# Shaping a nanobody against an HPr protein

The target was an HPr family phosphocarrier protein from *Ferrimonas aestuarii*: MSLTRRLKVVNRLGLHARAATRLAQVANSFDAEIEVSHGDQQASANSVLALLMLQTCQGEEVEVHCSGEQAEQAMDAITTLFSSRFDEED

The starting binder was a 124-residue nanobody: QVQLQESGGGLVQAGGSLRLSCAASGRTRITLTMGWFRQAPGKEREFVAAINFIFERTYDADSVKGRFAISRDNAKNTVYLQMNSLKPEDTAVYYCAASELVSGVYDEERYAYWGQGTQVTVSS

Predicted complex (target, then binder):
């Protein structure tokens, strides 16, 4: 199963170290392959370093692609994480 | 693929307390949210509380807020509902439910797995 969704980065600090770490932790919870794209850059969601290299800031969008047995569950959790500002107050 | 077994129901006087337990077995790794619903005689089943395993966030219905607390024992795949200051209107069959999703925690249609229910009766 394969799913793609565009998600907006709404937390103030963007996809910085803490947010990227949280995303990778959530992604590791699923039997799914997850790729995050920003502009010409692509990253496996399981790699904090790769996610940081996307250099995504507040207000920007990323494209998230999930495939595998838990693709739907992974997309649901990642969407929730983005909309909750990676559990940041701002 | 996931089986849920409730326990801890019974008869209690108003103002009393009960703790419900829900043990999950089977492919419990696919379960991301567990919650409690209840159904009183002649009424529709309603949301009581839920806990999300990915974000470790809890949710309570307004009618039980401050009186009931949901918690999880990660090591035992068990969720608890601590019910304090019980009232006769809390009398219902309480159902444990589980979802493969983290969203939509209030919507019973999001829960794919259900226990058989446990009766809670609160006498005045």
């Amino acid at each position: 199963m394969s799913l793609t969704r565009r998600l907006k980065v709404v937390n103030r600090l963007g996809l910085h170290a803490r947010a990227a770490t949280r995303l990778a932790q959530v992604a590791n919870s699923f039997d799914a392959e997850i790729e995050v794209s920003h502009g010409d850059q692509q990253a496996s969601a399981n790699s904090v370093l790769a996610l940081l290299m996307l250099q995504t800031c507040q207000g920007e969008e990323v494209e998230v692609h999930c495939s595998g047995e838990q693709a739907e569950q992974a997309m649901d959790a990642i969407t929730t994480l983005f909309s909750s500002r990676f559990d940041e107050e701002d | 693929q996931v089986q849920l077994q409730e326990s801890g129901g019974g008869l209690v006087q108003a103002g009393g307390s009960l703790r419900l337990s829900c043990a999950a077995s089977g492919r419990t790794r696919i379960t991301l949210t567990m919650g409690w619903f209840r159904q009183a005689p002649g009424k529709e089943r309603e949301f009581v509380a839920a806990i999300n395993f990915i974000f470790e966030r809890t949710y309570d219905a307004d009618s039980v807020k401050g009186r009931f607390a949901i918690s999880r024992d990660n090591a035992k795949n068990t969720v608890y509902l601590q019910m304090n200051s019980l009232k006769p209107e809390d009398t219902a069959v309480y159902y444990c439910a589980a979802s493969e999703l983290v969203s939509g925690v209030y919507d019973e249609e999001r829960y794919a797995y259900w226990g058989q229910g446990t009766q809670v009766t609160v006498s005045s």

The site was a largely helical face of the target. The nanobody's CDR1 and CDR2 loops covered a hydrophobic patch formed by target Val26, Phe30, Thr80 and Leu81, while CDR3 lay along the helix bearing target Gln73, Asp76 and Ala77. Numbering is sequential along each chain, not by an antibody scheme.

Nothing was measured; all structures and outcomes here are computed predictions. Each round mutated the best nanobody so far, called the parent sequence.

## CDR3 and its neighbouring loops

Round 1 put leucine in place of Ile54 and aspartate in place of both Glu100 and Ser103. Predicted binding trailed far behind the parent's, with no reliable pose. Ser103 had hydrogen-bonded to target Asp76, so an aspartate there may have been repelled, though the other mutations could also be responsible.

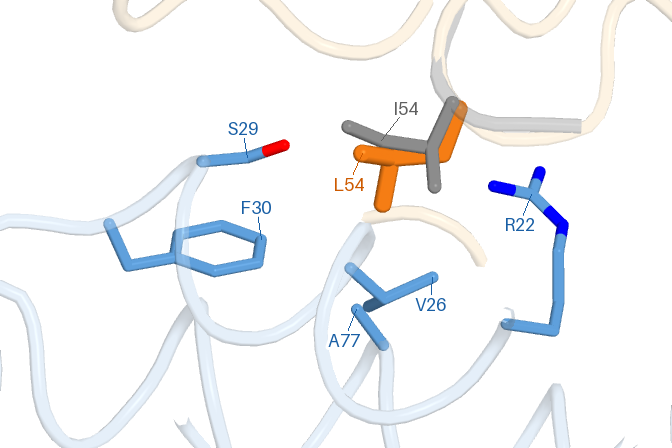
Leucine in place of Ile54, overlaid on the parent's pose near target Arg22 and Val26, with the old side chain gray, the new one orange and target residues blue. Throughout, dashed lines are the polar contacts of just the one model drawn; the text counts only contacts that most of the models share.

Round 2 tried asparagine in place of Leu32, phenylalanine in place of Ile54 and aspartate in place of Glu100. The prediction classed this mutant as strongly affinity-reducing, and its placement was uncertain. Shortening Glu100 may have broken its hydrogen bond to target Gln73, or phenylalanine may have crowded target Val26.

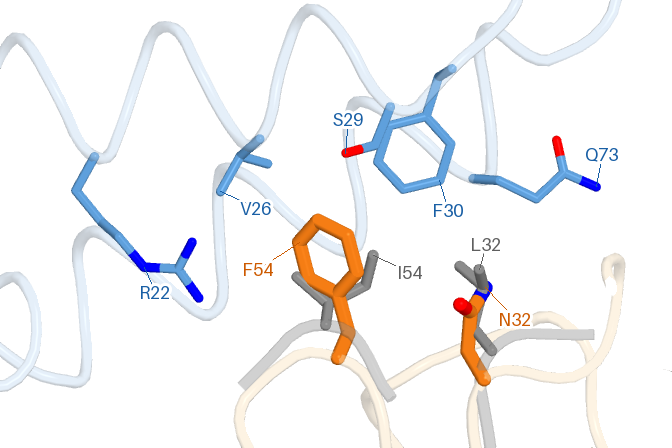
Phenylalanine in place of Ile54 and asparagine in place of Leu32, near target Val26 and Phe30.

Round 3 placed serine in place of Glu100 and histidine in place of Ser103. My read of the prediction: probably a large loss in affinity. No dependable complex emerged. Both original residues had made hydrogen bonds, which a much shorter side chain at 100 and a bulkier one at 103 might not reproduce.

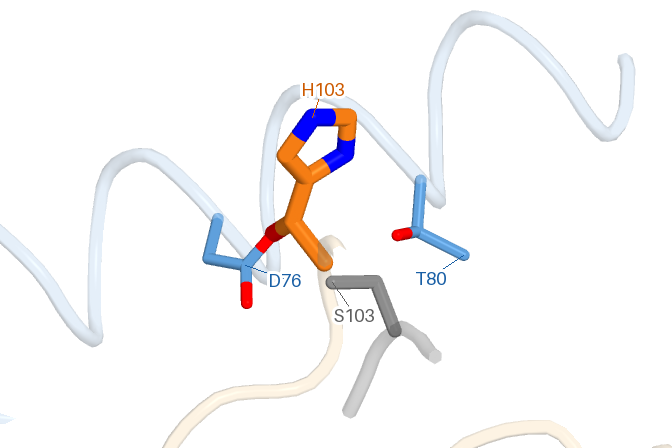
Histidine in place of Ser103, beside target Asp76 and Thr80.

Round 4 tested tyrosine in place of Leu101. Seemingly, modelled affinity was about the same as the parent's. Leucine had rested against target Gln73 and Asp76; tyrosine did too, while also touching and hydrogen-bonding to target Glu72. The added contacts brought no evident benefit, and the mutation was set aside.

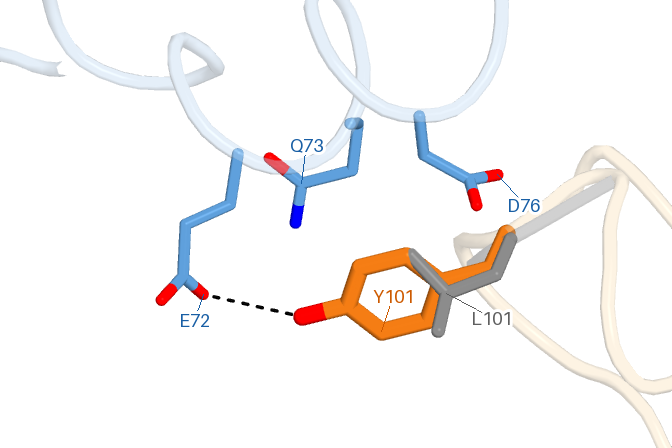
Tyrosine in place of Leu101, with target Glu72, Gln73 and Asp76.

Round 5 combined serine in place of Arg29, tyrosine in place of Leu101 and glutamate in place of Tyr106. Computed binding resembled that of the parent sequence, which stayed. Tyrosine again reached target Glu72, while binder positions 29 and 106 had no lasting target contact before or after.

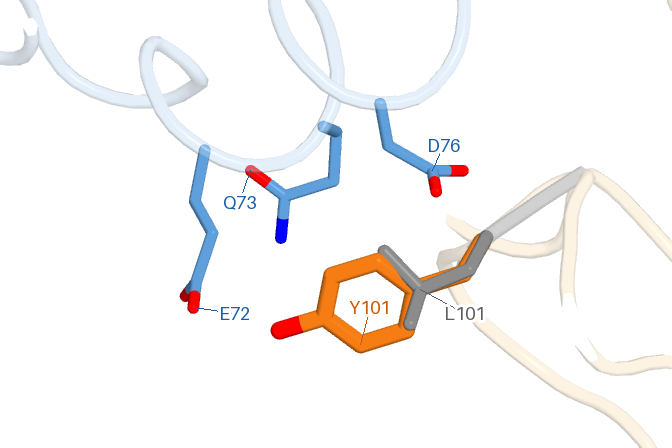
Tyrosine in place of Leu101 in this combination, beside target Glu72, Gln73 and Asp76.

## Around the hydrophobic patch

Round 6 introduced tryptophan in place of Leu32, glutamine in place of Phe55 and histidine in place of Val102. Its predicted classification was strongly affinity-reducing, without a trustworthy pose. Phe55 had covered target Thr80 and Leu81, and Val102 had nestled against target Asp76, Ala77 and Thr80. More polar replacements plausibly suited these largely nonpolar contacts poorly.

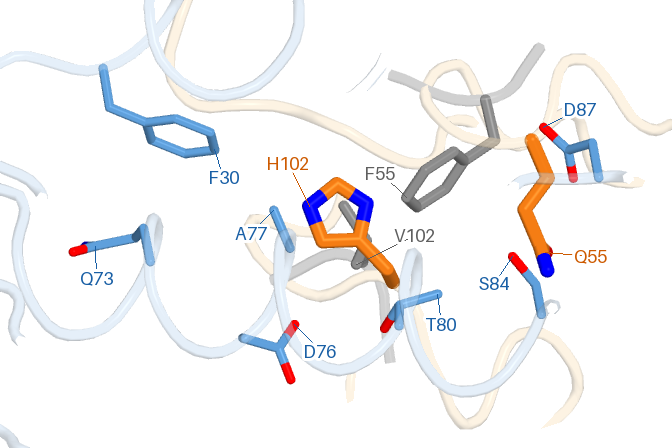
Histidine in place of Val102 and glutamine in place of Phe55, near target Asp76, Ala77 and Thr80.

Round 7 used tyrosine in place of Ile54, serine in place of Arg57 and arginine in place of Val102. I read the prediction as a probable steep fall in affinity. The new contacts could not be assigned, but serine cannot replace Arg57's salt bridge to target Asp87, and arginine may have been too large for valine's niche.

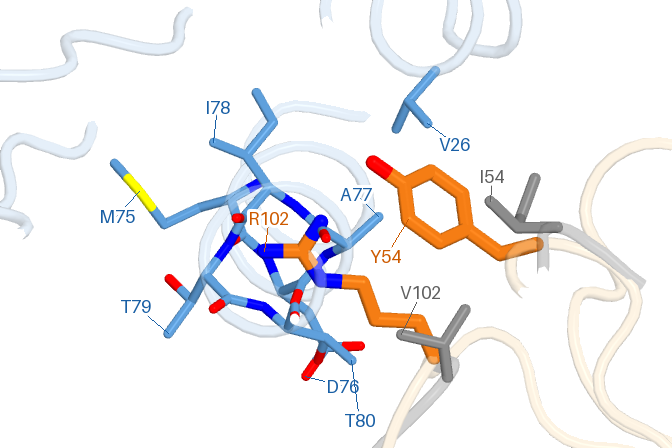
Arginine in place of Val102 and tyrosine in place of Ile54, overlaid on the parent's pose near target Val26, Asp76 and Thr80.

Round 8 tested serine in place of Leu32. Predicted affinity appeared higher, and this became the parent sequence. Leucine had leaned on target Phe30, whereas serine only grazed it. Reduced contact does not explain a gain, although a smaller residue might have let neighbouring loops settle better.

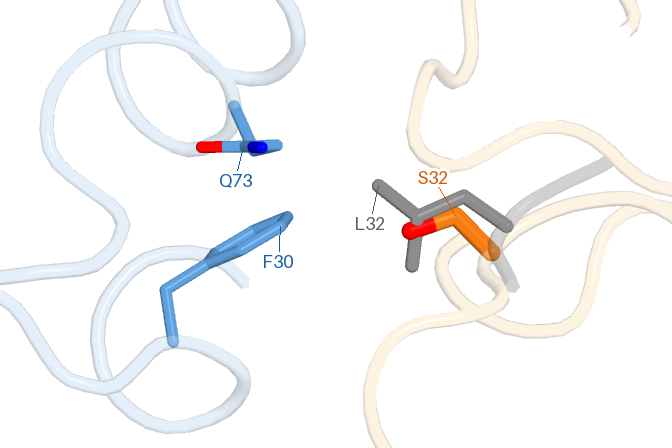
Serine in place of Leu32, near target Phe30 and Gln73.

Round 9 put glutamate in place of Ser32 and tryptophan in place of Ser103. Modelled binding fell far short of the new parent's, and the pose was unresolved. Glutamate would bring charge near target Phe30, while tryptophan would remove the small hydroxyl beside target Asp76; either could have hurt.

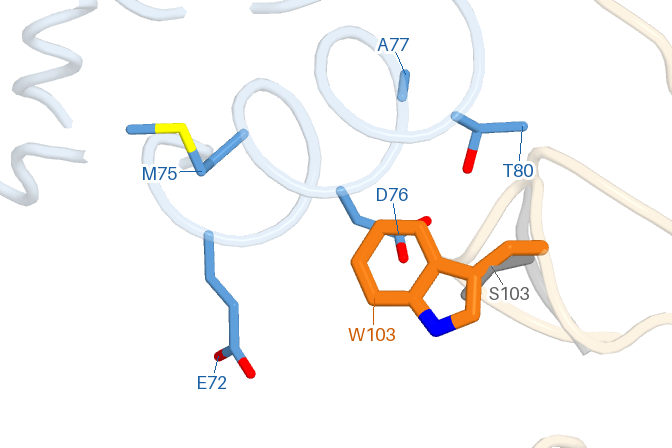
Tryptophan in place of Ser103, overlaid on the parent's pose near target Met75 and Asp76.

## The helix around target Gln73

Round 10 tried glutamine in place of Arg27, methionine in place of Ile30 and alanine in place of Leu101. The computed verdict was strongly affinity-reducing, with no convincing placement. In this parent, Arg27 formed a salt bridge with target Glu69, and Ile30 brushed target Gln70. Losing that charge pair or Leu101's packing could account for the drop.

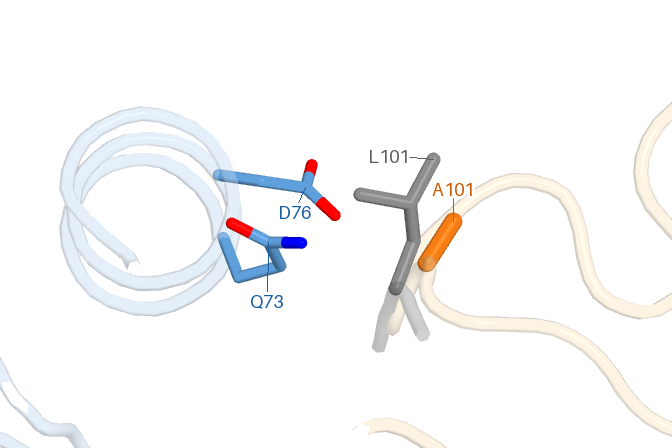
Alanine in place of Leu101, beside target Gln73 and Asp76.

Round 11 tested valine in place of Leu101. My reading of the prediction: probably a loss in affinity. Valine still met target Asp76 but no longer covered target Gln73, suggesting that this position needed more reach.

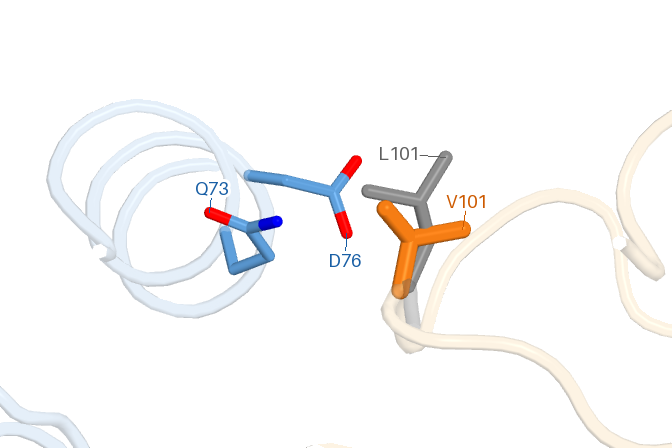
Valine in place of Leu101, beside target Gln73 and Asp76.

Round 12 tested isoleucine in place of Leu101. Expected affinity seemed lower than the parent's. Isoleucine only skimmed target Gln73 and Asp76, where leucine had packed. It matches leucine in size but branches closer to the backbone, so shape apparently mattered too.

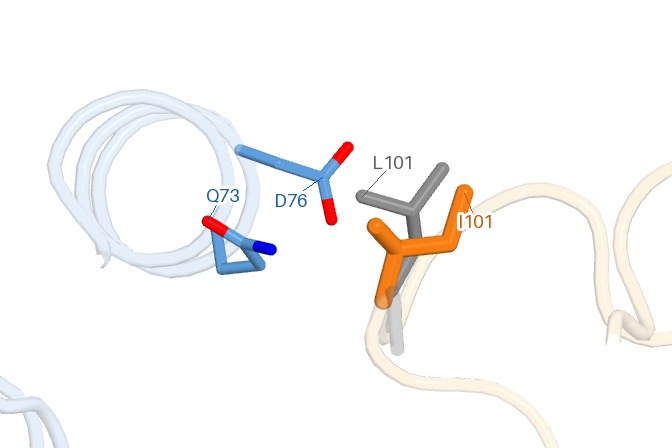
Isoleucine in place of Leu101, beside target Gln73 and Asp76.

Round 13 paired serine in place of Arg29 with tyrosine in place of Leu101. Predicted binding surpassed the parent's, and both mutations were carried forward. Serine gave up a hydrogen bond that Arg29 made to target Gln70 in this parent. Tyrosine lay across target Glu72, Gln73 and Asp76, hydrogen-bonding to Glu72. Elsewhere, binder Glu100 gained packing against target Gln73, and binder Arg110 gained a salt bridge to target Asp76.

Both mutations had appeared in round 5 without benefit, but alongside binder Leu32 and Glu106, so their value probably depended on the surrounding sequence.

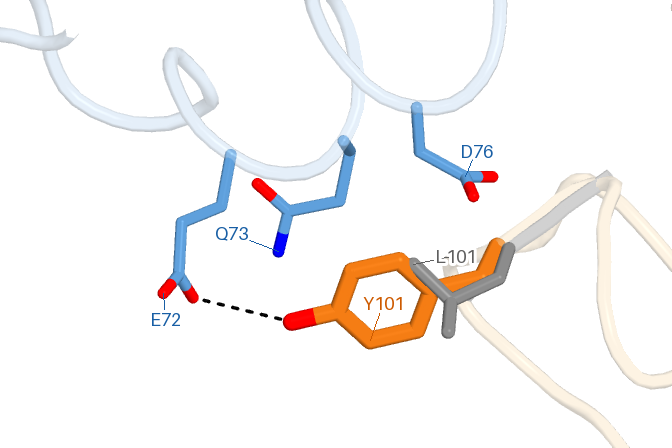
Tyrosine in place of Leu101, alongside target Glu72, Gln73 and Asp76.

Round 14 put tryptophan in place of Tyr101. The prediction classed it as strongly affinity-reducing. Tryptophan still touched target Glu72 and Asp76, but lost the hydrogen bond and the contact with target Gln73. The new Glu100 packing and Arg110 salt bridge also vanished from the binder, suggesting that the broader ring disturbed the surrounding loop.

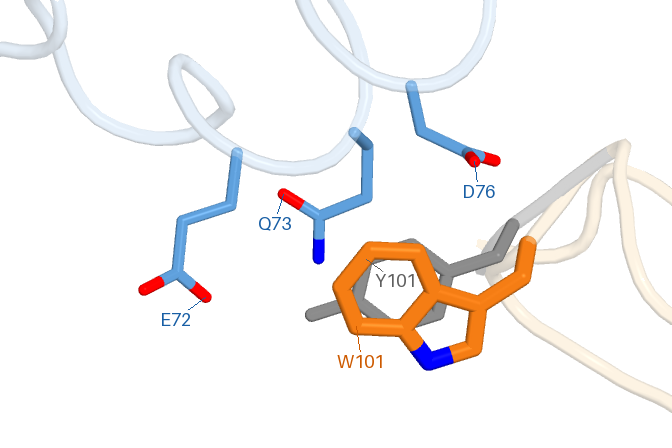
Tryptophan in place of Tyr101, with target Glu72, Gln73 and Asp76.

## CDR2 and the surface around target Val26

Round 15 combined serine in place of Ile54 with glutamine in place of Tyr101. I took the prediction to mean a probable large loss in affinity. No credible pose was found. Ile54 had by now been resting on target Val26 and Phe30, and swapping both it and an aromatic ring for smaller polar groups likely removed useful packing.

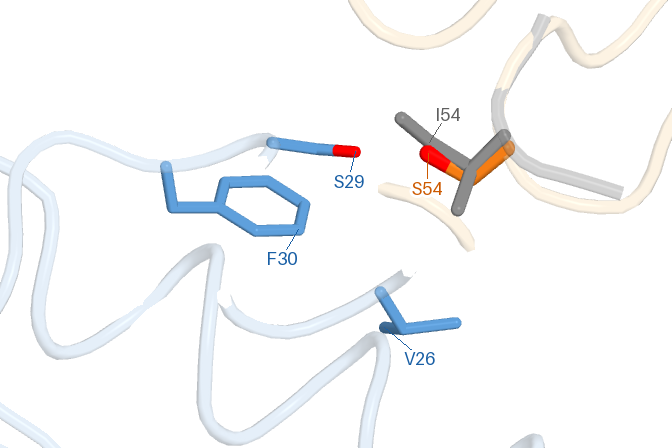
Serine in place of Ile54, overlaid on the parent's pose near target Val26, Ser29 and Phe30.

Round 16 tested tryptophan in place of Ile54. Seemingly, computed affinity was far lower. The ring lay against target Ser29 and Phe30 but left Val26, and target Asp76 lost its packing with binder Val102 and its salt bridge with binder Arg110. New links from binder Arg27 to target Asp31 and binder Ile30 to target Gln70 did not compensate. The extra bulk may have shifted the whole nanobody.

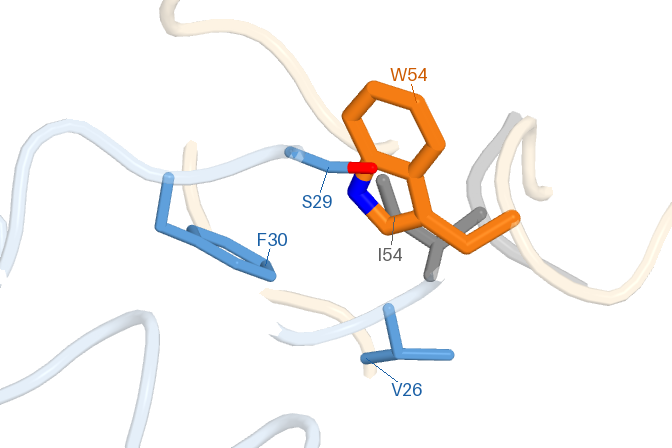
Tryptophan in place of Ile54, with target Val26, Ser29 and Phe30.

Round 17 introduced aspartate in place of Asn52, leucine in place of Phe55 and alanine in place of Tyr106. Modelled binding exceeded the parent's, and all three were kept. Leucine preserved the hydrophobic contact with target Thr80 and Leu81 and added a backbone hydrogen bond to target Arg22. Binder Ile54 gained contact with target Ser29, and binder Arg57 hydrogen-bonded to target Ser84, though binder Val102 stopped packing against target Asp76. Binder positions 52 and 106 had no persistent target contact either way, but indirect effects are possible, so leucine cannot take sole credit.

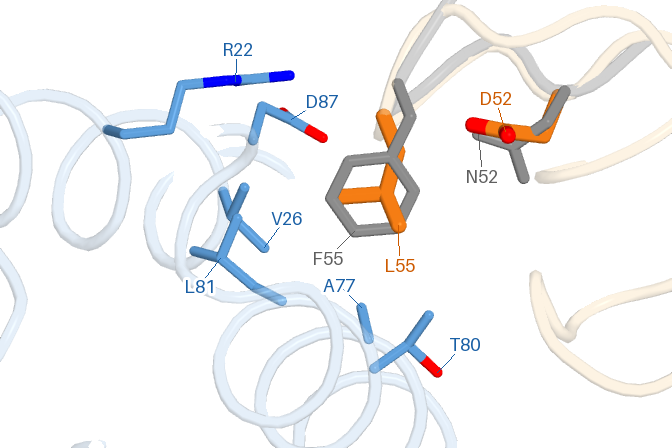
Leucine in place of Phe55 and aspartate in place of Asn52, near target Arg22, Thr80 and Leu81.

## The whole interface

The round 17 design was the best overall, predicted to bind far better than the start. It carried Ser29, Ser32, Asp52, Leu55, Tyr101 and Ala106: QVQLQESGGGLVQAGGSLRLSCAASGRTSITSTMGWFRQAPGKEREFVAAIDFILERTYDADSVKGRFAISRDNAKNTVYLQMNSLKPEDTAVYYCAASEYVSGVADEERYAYWGQGTQVTVSS

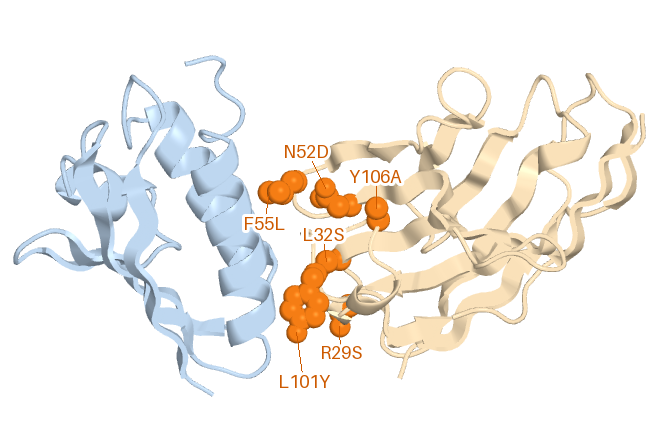
The final complex, with the target pale blue, the binder pale orange and side chains that differ from the start as orange spheres.

In CDR2, the predictions favor moderately sized hydrophobic residues: isoleucine at 54 over target Val26 and Phe30, and leucine at 55 over target Thr80 and Leu81. Beside them, binder Arg57 supplies a positive charge for target Asp87. In CDR1, serine was preferred to leucine at 32.

In CDR3, they favor surrounding target Asp76 with compact Val102, hydrogen-bonding Ser103 and positively charged Arg110, while Glu100 engages target Gln73. Binder position 101 suits leucine or, in the final context, a tyrosine that reaches target Glu72.

The clearest things to avoid are tryptophan at 54 or 101 and valine or isoleucine at 101. Shortening Glu100 or adding bulk or charge at 102 or 103 also accompanied large predicted losses, but those mutations were only tried in combination.